# Fitting a minibinder to adenosylcobinamide kinase

A binder for this site on adenosylcobinamide kinase from Paenibacillaceae had to cover greasy leucine and aromatic side chains while accommodating acidic and basic neighbors. Burying nonpolar surface is generally favorable, but taking water away from a charged group is costly unless a partner replaces it.

Target sequence: MITLVTGGARSGKSRFAEQLALRISEHYSAPGYYIATAEAGDGEMAERIARHRERREQSMAGWQTIEEPYDLTGRLEEIAGTVSAEPVVLVDCLTLWLSNWLLCTEQDDPERRIEQQVSHLLAAAKELQGWLVIVTNEVGDGLVPEYPLGRMFRDLAGWMNQRMAEQADHVFLVTAGIPIELKRARYRFVAEDFCLR

Starting binder, 85 residues: SRRARRLDELLDRFEEALERGDPAGREAAIAVTEEAARFLRADGASPEDQQFVLAVFDFAEIVAFEVDVDPEALVEQIRRKIRRH

The two are predicted to dock like this:
């Protein structure tokens, strides 16, 4: 089962995603895995990441924390191959994962490589026997970026989020701390809206 | 090099601006980016190098304010990307 959780910065989306993952883990007695996509840098930065990990481990007791800035697909496959029970996997966050790839690549066609990475991730997500909760961001509400890299990021993030939402069983939008399940609430065209008014 | 050293100083100030996380911090980040533009032009950087560096600063601002990211980690990533260029 795939759940996508989206929202803006400081929307409460990560907190909601954590609460959802914890409730799934408790209900099914499922082992919990947390994948952080933040890249560790120098020793001071690594220490800060370790402190954030410790804080999460206190709030999500018994969960294993994995730091994986790049190979999300490989980590999902490892989890699927090593667990004896169906896991709950929380990924925070997909947009930072995209940013990591954009900053890391020196190739002429970063879009094609990223599209391949997203396709591989979707395949691995579908094959996972368990619950996958993925945090992402709503992007593109600001000014049009002046430079191609920023525009590329927005275009790829929007494309990626649409592909993920298409395959997700649930999509939550969190705004002002309030989660709304978009697939339940989605509008379907009804002739009464156009033909009778 | 002198260019690399100056850019590192500007990246440190950029990080401080991003760490504020408020509109004043965003304005400060834009101001640092503009200072980088003036420095690169005065330093005789090629148009290609100018565009590359400024595109990276612009990207980092977008990510910092639209994604929940640690500014220190983000700035270290862009520092490495600039050094490789």
């Amino acid at each position: 089962m795939i759940t996508l959780v989206t929202g803006g910065a400081r929307s409460g989306k990560s907190r909601f995603a954590e609460q959802l993952a914890l409730r799934i883990s408790e209900h099914y007695s499922a082992p919990g895995y947390y994948i952080a996509t933040a890249e560790a840098g120098d020793g001071e930065m690594a220490e800060r990441i370790a402190r954030h990990r410790e804080r999460r481990e206190q709030s999500m007791a018994g969960w294993q924390t994995i730091e994986e800035p790049y190979d999300l697909t490989g980590r999902l496959e490892e989890i699927a191959g090593t667990v004896s029970a169906e896991p709950v996997v929380l990924v925070d966050c997909l947009t930072l994962w995209l940013s990591n790839w954009l900053l890391c690549t020196e190739q002429d066609d970063p879009e094609r490589r990223i599209e391949q990475q997203v396709s591989h991730l979707l395949a691995a997500a579908k094959e996972l026997q368990g619950w996958l909760v993925i945090v992402t961001n709503e992007v593109g509400d600001g000014l049009v970026p002046e430079y191609p890299l920023g525009r590329m990021f927005r275009d790829l993030a929007g494309w990626m989020n649409q592909r993920m939402a298409e395959q997700a069983d649930h999509v939550f939008l969190v705004t002002a701390g309030i989660p709304i399940e978009l697939k339940r609430a989605r509008y379907r065209f009804v002739a009464e809206d156009f033909c009778l008014r | 090099s002198r260019r690399a050293r100056r850019l590192d100083e500007l990246l440190d100030r950029f990080e401080e601006a991003l760490e504020r996380g408020d509109p004043a911090g965003r304005e400060a980040a834009i101001a640092v980016t503009e200072e980088a533009a003036r420095f690169l032009r005065a330093d005789g950087a090629s148009p290609e190098d100018q565009q590359f560096v400024l595109a990276v600063f612009d990207f980092a601002e977008i990510v910092a304010f639209e994604v929940d990211v640690d500014p220190e980690a983000l700035v270290e990533q862009i520092r490495r990307k600039i050094r490789r260029h």

All structures and changes in binding described here were computed, and none was measured. Each candidate carried one or more swaps in the binder and was compared with the parent, the best design up to that point.

## Helix 4 and the end of helix 3

The Q77K variant was predicted to bind less tightly than the parent. On binder helix 4, Q77 had hydrogen-bonded to target E39 and N100 and rested against L103. Lysine kept the N100 bond and the L103 contact but merely lay against E39, forming no salt bridge. Elsewhere, binder D68 lost its salt bridge to target K13, so the cost may have extended beyond the swapped position.

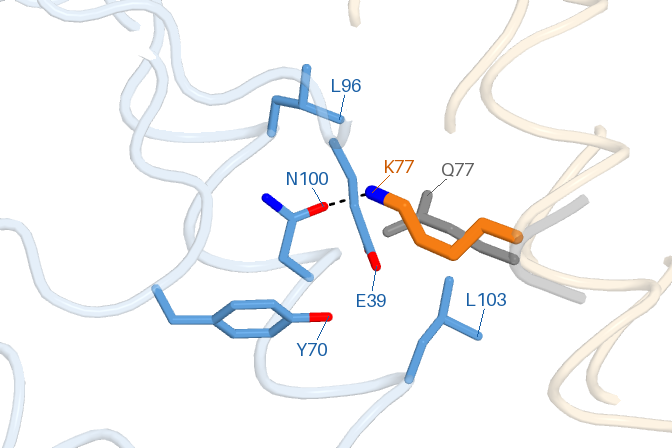
Q77K beside target E39, N100 and L103, with the old side chain in gray, the new one in orange and target residues in blue. Only one of the repeated predictions is pictured each time, with dashes for its possible hydrogen bonds; the description keeps to bonds found in a majority of the models.

According to the prediction, L54V/A55L/F65W/K81N made the binder far worse at holding the target. In the parent, binder L54 and A55 leaned on target Y147, F65 grazed A9, and K81 hydrogen-bonded to the backbone of L103 and T105. The candidate could not be placed reliably, leaving no new contacts to interpret and no way to single out a swap.

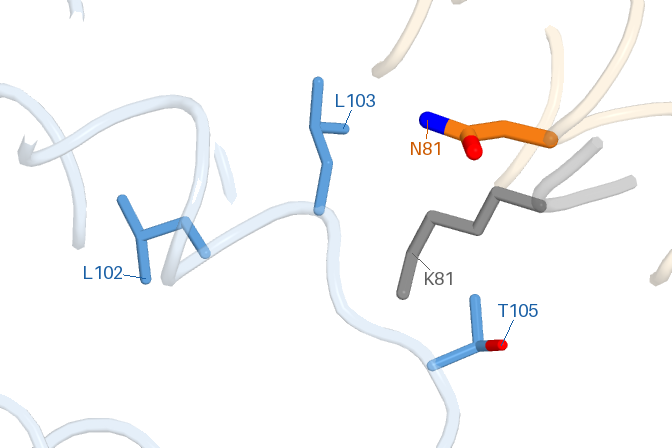
K81N with target L102, L103 and T105.

K81Q alone appeared detrimental to predicted binding. Glutamine preserved the hydrogen bond to the backbone of target L103, but lost the bond to T105 and the packing against L103. Lysine offers a long hydrocarbon stem as well as a charged tip, and the shorter, neutral amide probably replaced only part of that.

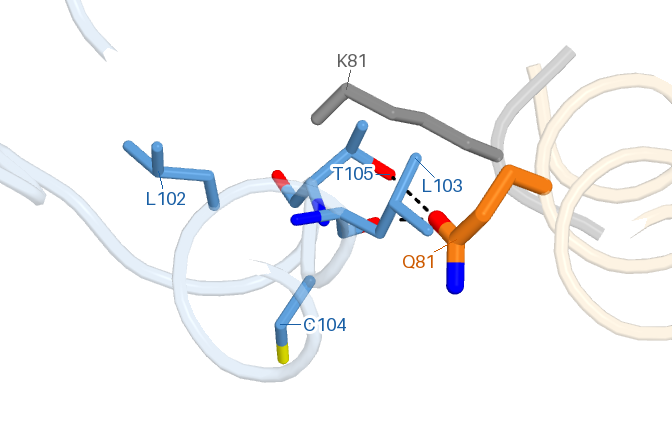
K81Q near target L103, C104 and T105.

Carrying E66S/A73E/E76R/Q77A, the binder formed a weaker modelled interaction than the parent. Binder S66 lost the salt bridge to target R154, and A77 gave up the hydrogen bonds to E39 and N100. In exchange, E73 left target M45 for A38 and the backbone of E39, while R76 only brushed G41 and M45. The gains apparently fell short of the losses.

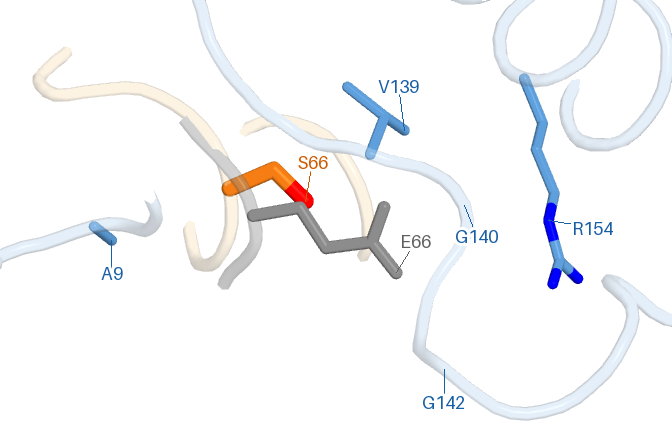
E66S with target V139, G140 and R154.

The E66D variant was also expected to bind less tightly, and it isolated one of those positions. Aspartate retained the charge and the backbone hydrogen bond to target N137, yet the salt bridge to R154 disappeared. Being one methylene shorter, it probably could not reach the arginine from binder helix 3.

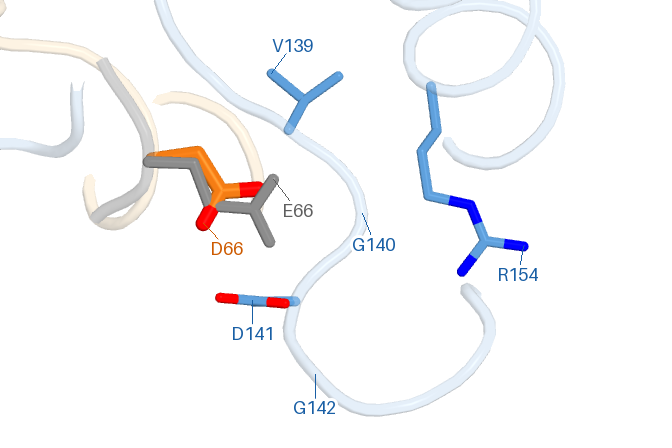
E66D with target G140, D141 and R154.

## The charged rim and the connecting loop

According to the prediction, V56R/E72D made the binder better at holding the target, and this candidate became the parent. On helix 3, V56 had scarcely met target L149, whereas arginine formed a salt bridge with E106. On helix 4, E72 had sat near the target's acidic D42 and E44, whereas aspartate avoided them and paired with R48. Either swap could have supplied the gain, which came despite lost contacts from binder D68, I78 and K81.

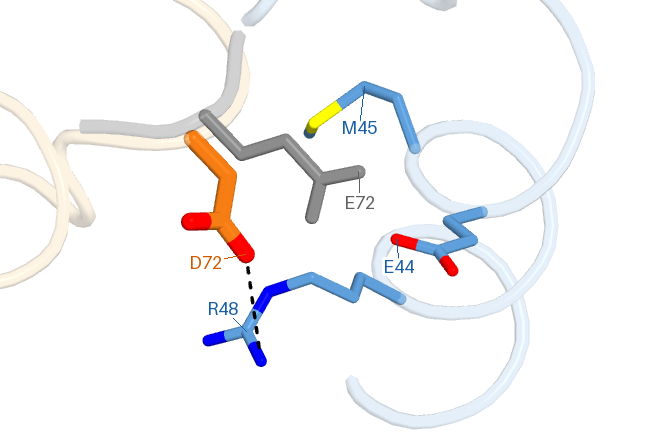
E72D among target E44, M45 and R48.

D68I appeared harmful to computed binding. In the binder loop between helices 3 and 4, D68 had touched target A9 and hydrogen-bonded to the backbone of R10. Isoleucine touched both residues, but its side chain cannot accept a hydrogen bond, which suggested that this spot suited a polar group. Binder Q77 also lost its bond to target E39.

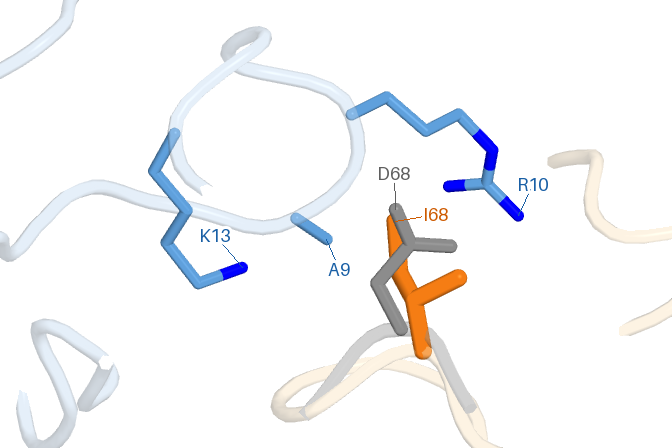
D68I beside target A9, R10 and K13.

Carrying D72E/Q77W, the binder formed a far weaker predicted interaction than the parent. Binder E72 kept the salt bridge to target R48 but came close to the like-charged E44 again. W77 lay against target N100 and L103 without glutamine's hydrogen bonds, and binder K81 lost its bond to the L103 backbone. Repulsion and a bulky ring in a polar spot may both have contributed.

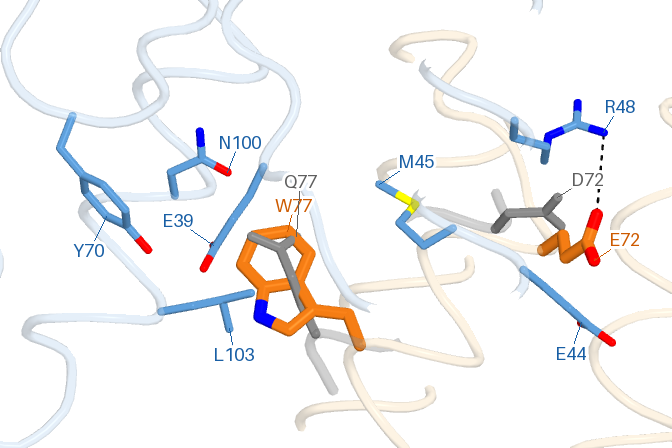
Q77W and D72E with target E39, E44, R48, N100 and L103.

The G21L/D70K/Q77N/I78L variant was modelled to bind less tightly than the parent. Binder L21 lost the backbone hydrogen bond that glycine had made to target R10, and reversing the charge at 70 removed a salt bridge to R48. The shorter N77 still bonded to target E39 but no longer reached N100 or L103, while L78 lost an already faint contact with L103. The cost could not be divided among these losses.

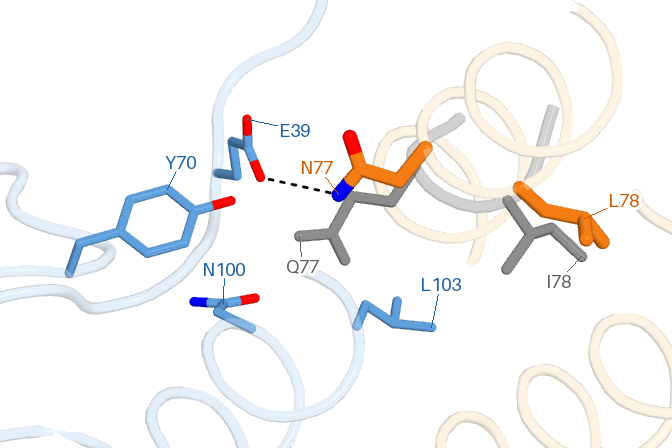
Q77N and I78L near target E39, N100 and L103.

According to the prediction, I62F/D68L/D72Y/Q77M left the binder far worse at holding the target. Binder F62 added target R154 to its neighbors P145 and F153, while E66 lost its salt bridge to that arginine. L68 traded target A9 and R10 for L96, Y72 lay against R48 and H52 without a salt bridge, and M77 kept glutamine's neighbors but none of its hydrogen bonds. Added nonpolar contact seemed a poor substitute for polar pairing here.

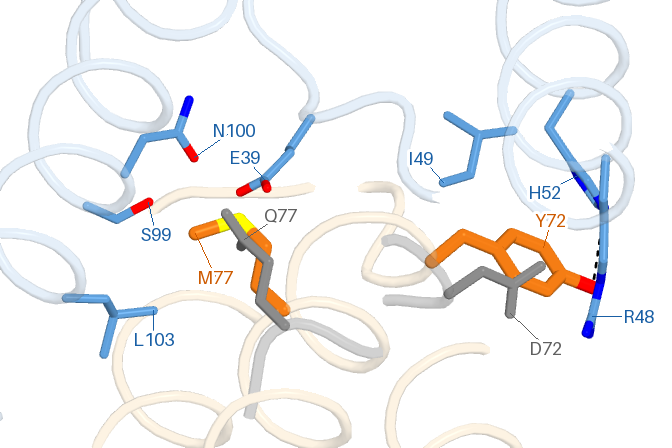
Q77M and D72Y with target E39, R48, H52, N100 and L103.

R56H/K81W appeared strongly detrimental to predicted binding. Binder H56 touched target L149 but reduced the E106 salt bridge to a hydrogen bond. W81 kept the bond to the target's L103 backbone and added contact with L103 and C104. The contacts did not explain so large a drop, although removing positive charge near E106 may have mattered.

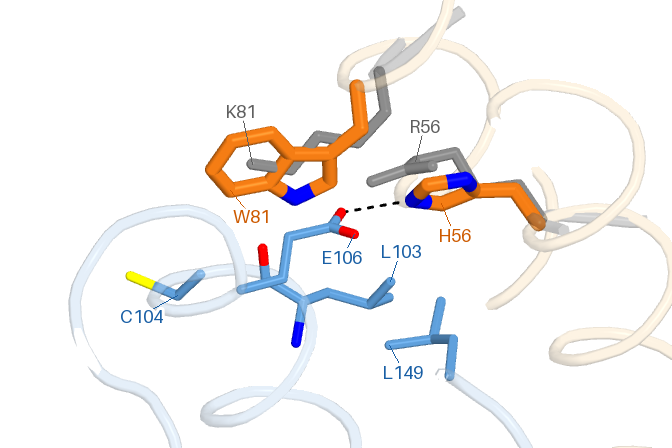
K81W and R56H beside target L103, C104, E106 and L149.

## The Y147 loop and the face around L103

Carrying D58E, the binder formed a stronger computed interaction than the parent and replaced it. On helix 3, D58 had simply rested against target Y147. Glutamate stretched along P145, E146 and Y147 and hydrogen-bonded to the backbone of the latter two. The extra methylene probably brought the carboxylate within reach of the loop's amide groups, outweighing the nearby negative charge of E146.

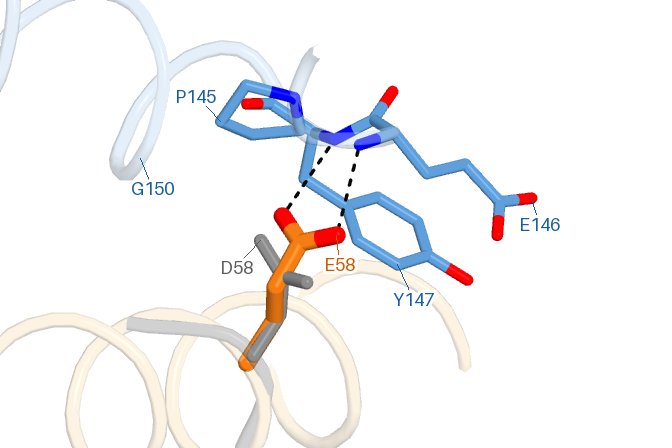
D58E against target P145, E146 and Y147.

On this background, the Q77K variant was predicted to bind about as tightly as the parent and was not kept. Lysine now formed a salt bridge with target E39 while retaining the N100 bond and the L103 contact. Binder R80, however, lost its own bridge to E39, so one pairing seemed to replace another. The same swap had been unfavorable in the starting design, a sign that its effect depended on its surroundings.

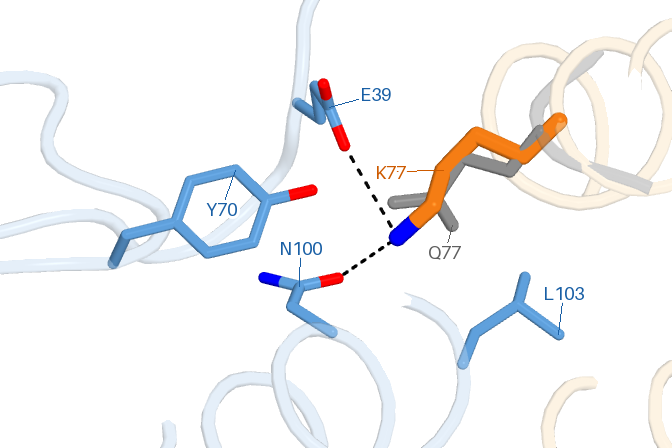
Q77K with target E39, Y70, N100 and L103.

According to the prediction, A37K/Q51E/R56K/Q77K made the binder better at holding the target, and all four swaps were carried forward. On helix 2, where alanine had made no lasting contact, K37 formed a salt bridge with target E146. Binder K56 kept the E106 bridge and laid its stem against L103 and L149, while E51 stayed on Y147. K77 held target N100 and L103, but both it and R80 lost touch with E39. Since Q77K alone had been neutral on this parent, the new contacts at 37 and 56 were plausible sources of the gain, though neither was tested separately.

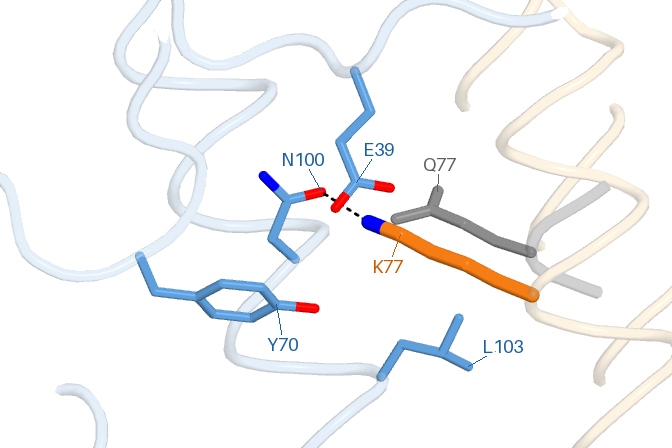
Q77K, one of this candidate's swaps, near target E39, N100 and L103.

E51Y/F59D/D70F/I78G appeared severely detrimental to predicted binding, and no dependable complex emerged. In the parent, binder F59 nestled among target S99, L102, L103, L149 and F153, E51 touched Y147, I78 touched L103, and D70 had no stable partner. Putting a carboxylate into the greasy site of F59 was the likeliest problem, but the other swaps could not be excluded.

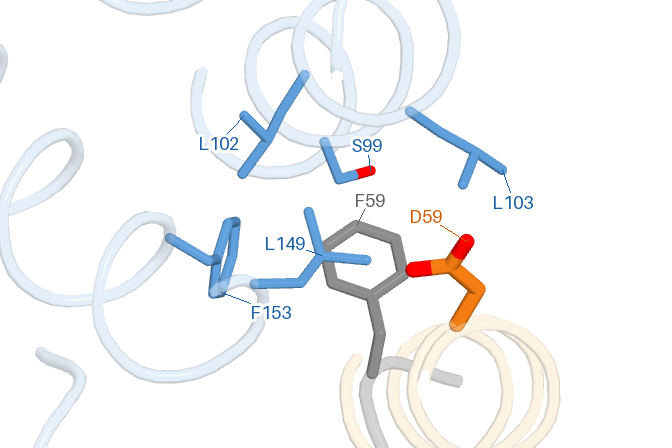
F59D, with the variant laid onto the earlier design's pose, among target L102, L103, L149 and F153.

## The interface as a whole

The best design combined A37K, Q51E, V56K, D58E, E72D and Q77K. It was predicted to bind far better than the starting design, with a confidently modelled interface.

Final binder: SRRARRLDELLDRFEEALERGDPAGREAAIAVTEEAKRFLRADGASPEDQEFVLAKFEFAEIVAFEVDVDPDALVEKIRRKIRRH

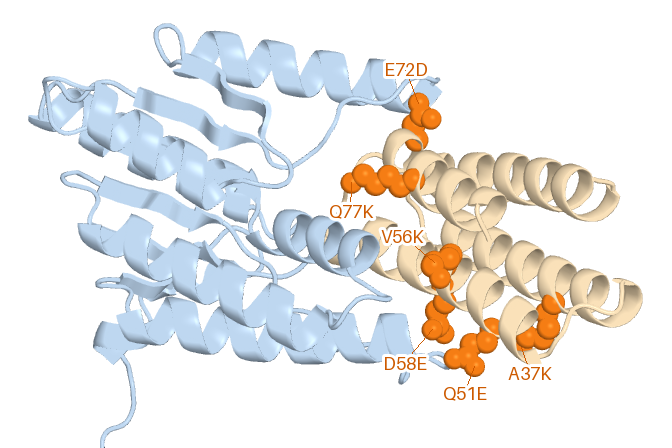
The whole final complex, with the target in pale blue, the binder in pale orange and side chains that differ from the start as orange spheres.

The predictions favored a nonpolar center on binder helix 3, with F59, I62, V63 and V67 covering the target surface around L96, L103, L149 and F153, and L54 and A55 against Y147. These residues were retained throughout the improvements, although none was tested alone.

Around that center, the predictions favored polar side chains of suitable length. The clearest cases were glutamate over aspartate at binder 58, for the backbone of target E146 and Y147, and at 66, for R154. Lysine at 81 did better than glutamine beside target L103, and aspartate at 68 did better than isoleucine beside A9 and R10. Evidence from combined swaps supported positive charges at binder 37 and 56, facing target E146 and E106. Position 77 suited glutamine or, depending on context, lysine, both able to bond to target N100. Support for D72 was less certain, since its R48 bridge was absent from the final complex.

The changes to avoid, by these predictions, were shortening side chains that reached a partner and replacing the rim's polar groups with greasy or bulky ones, and probably also putting charge into the nonpolar center.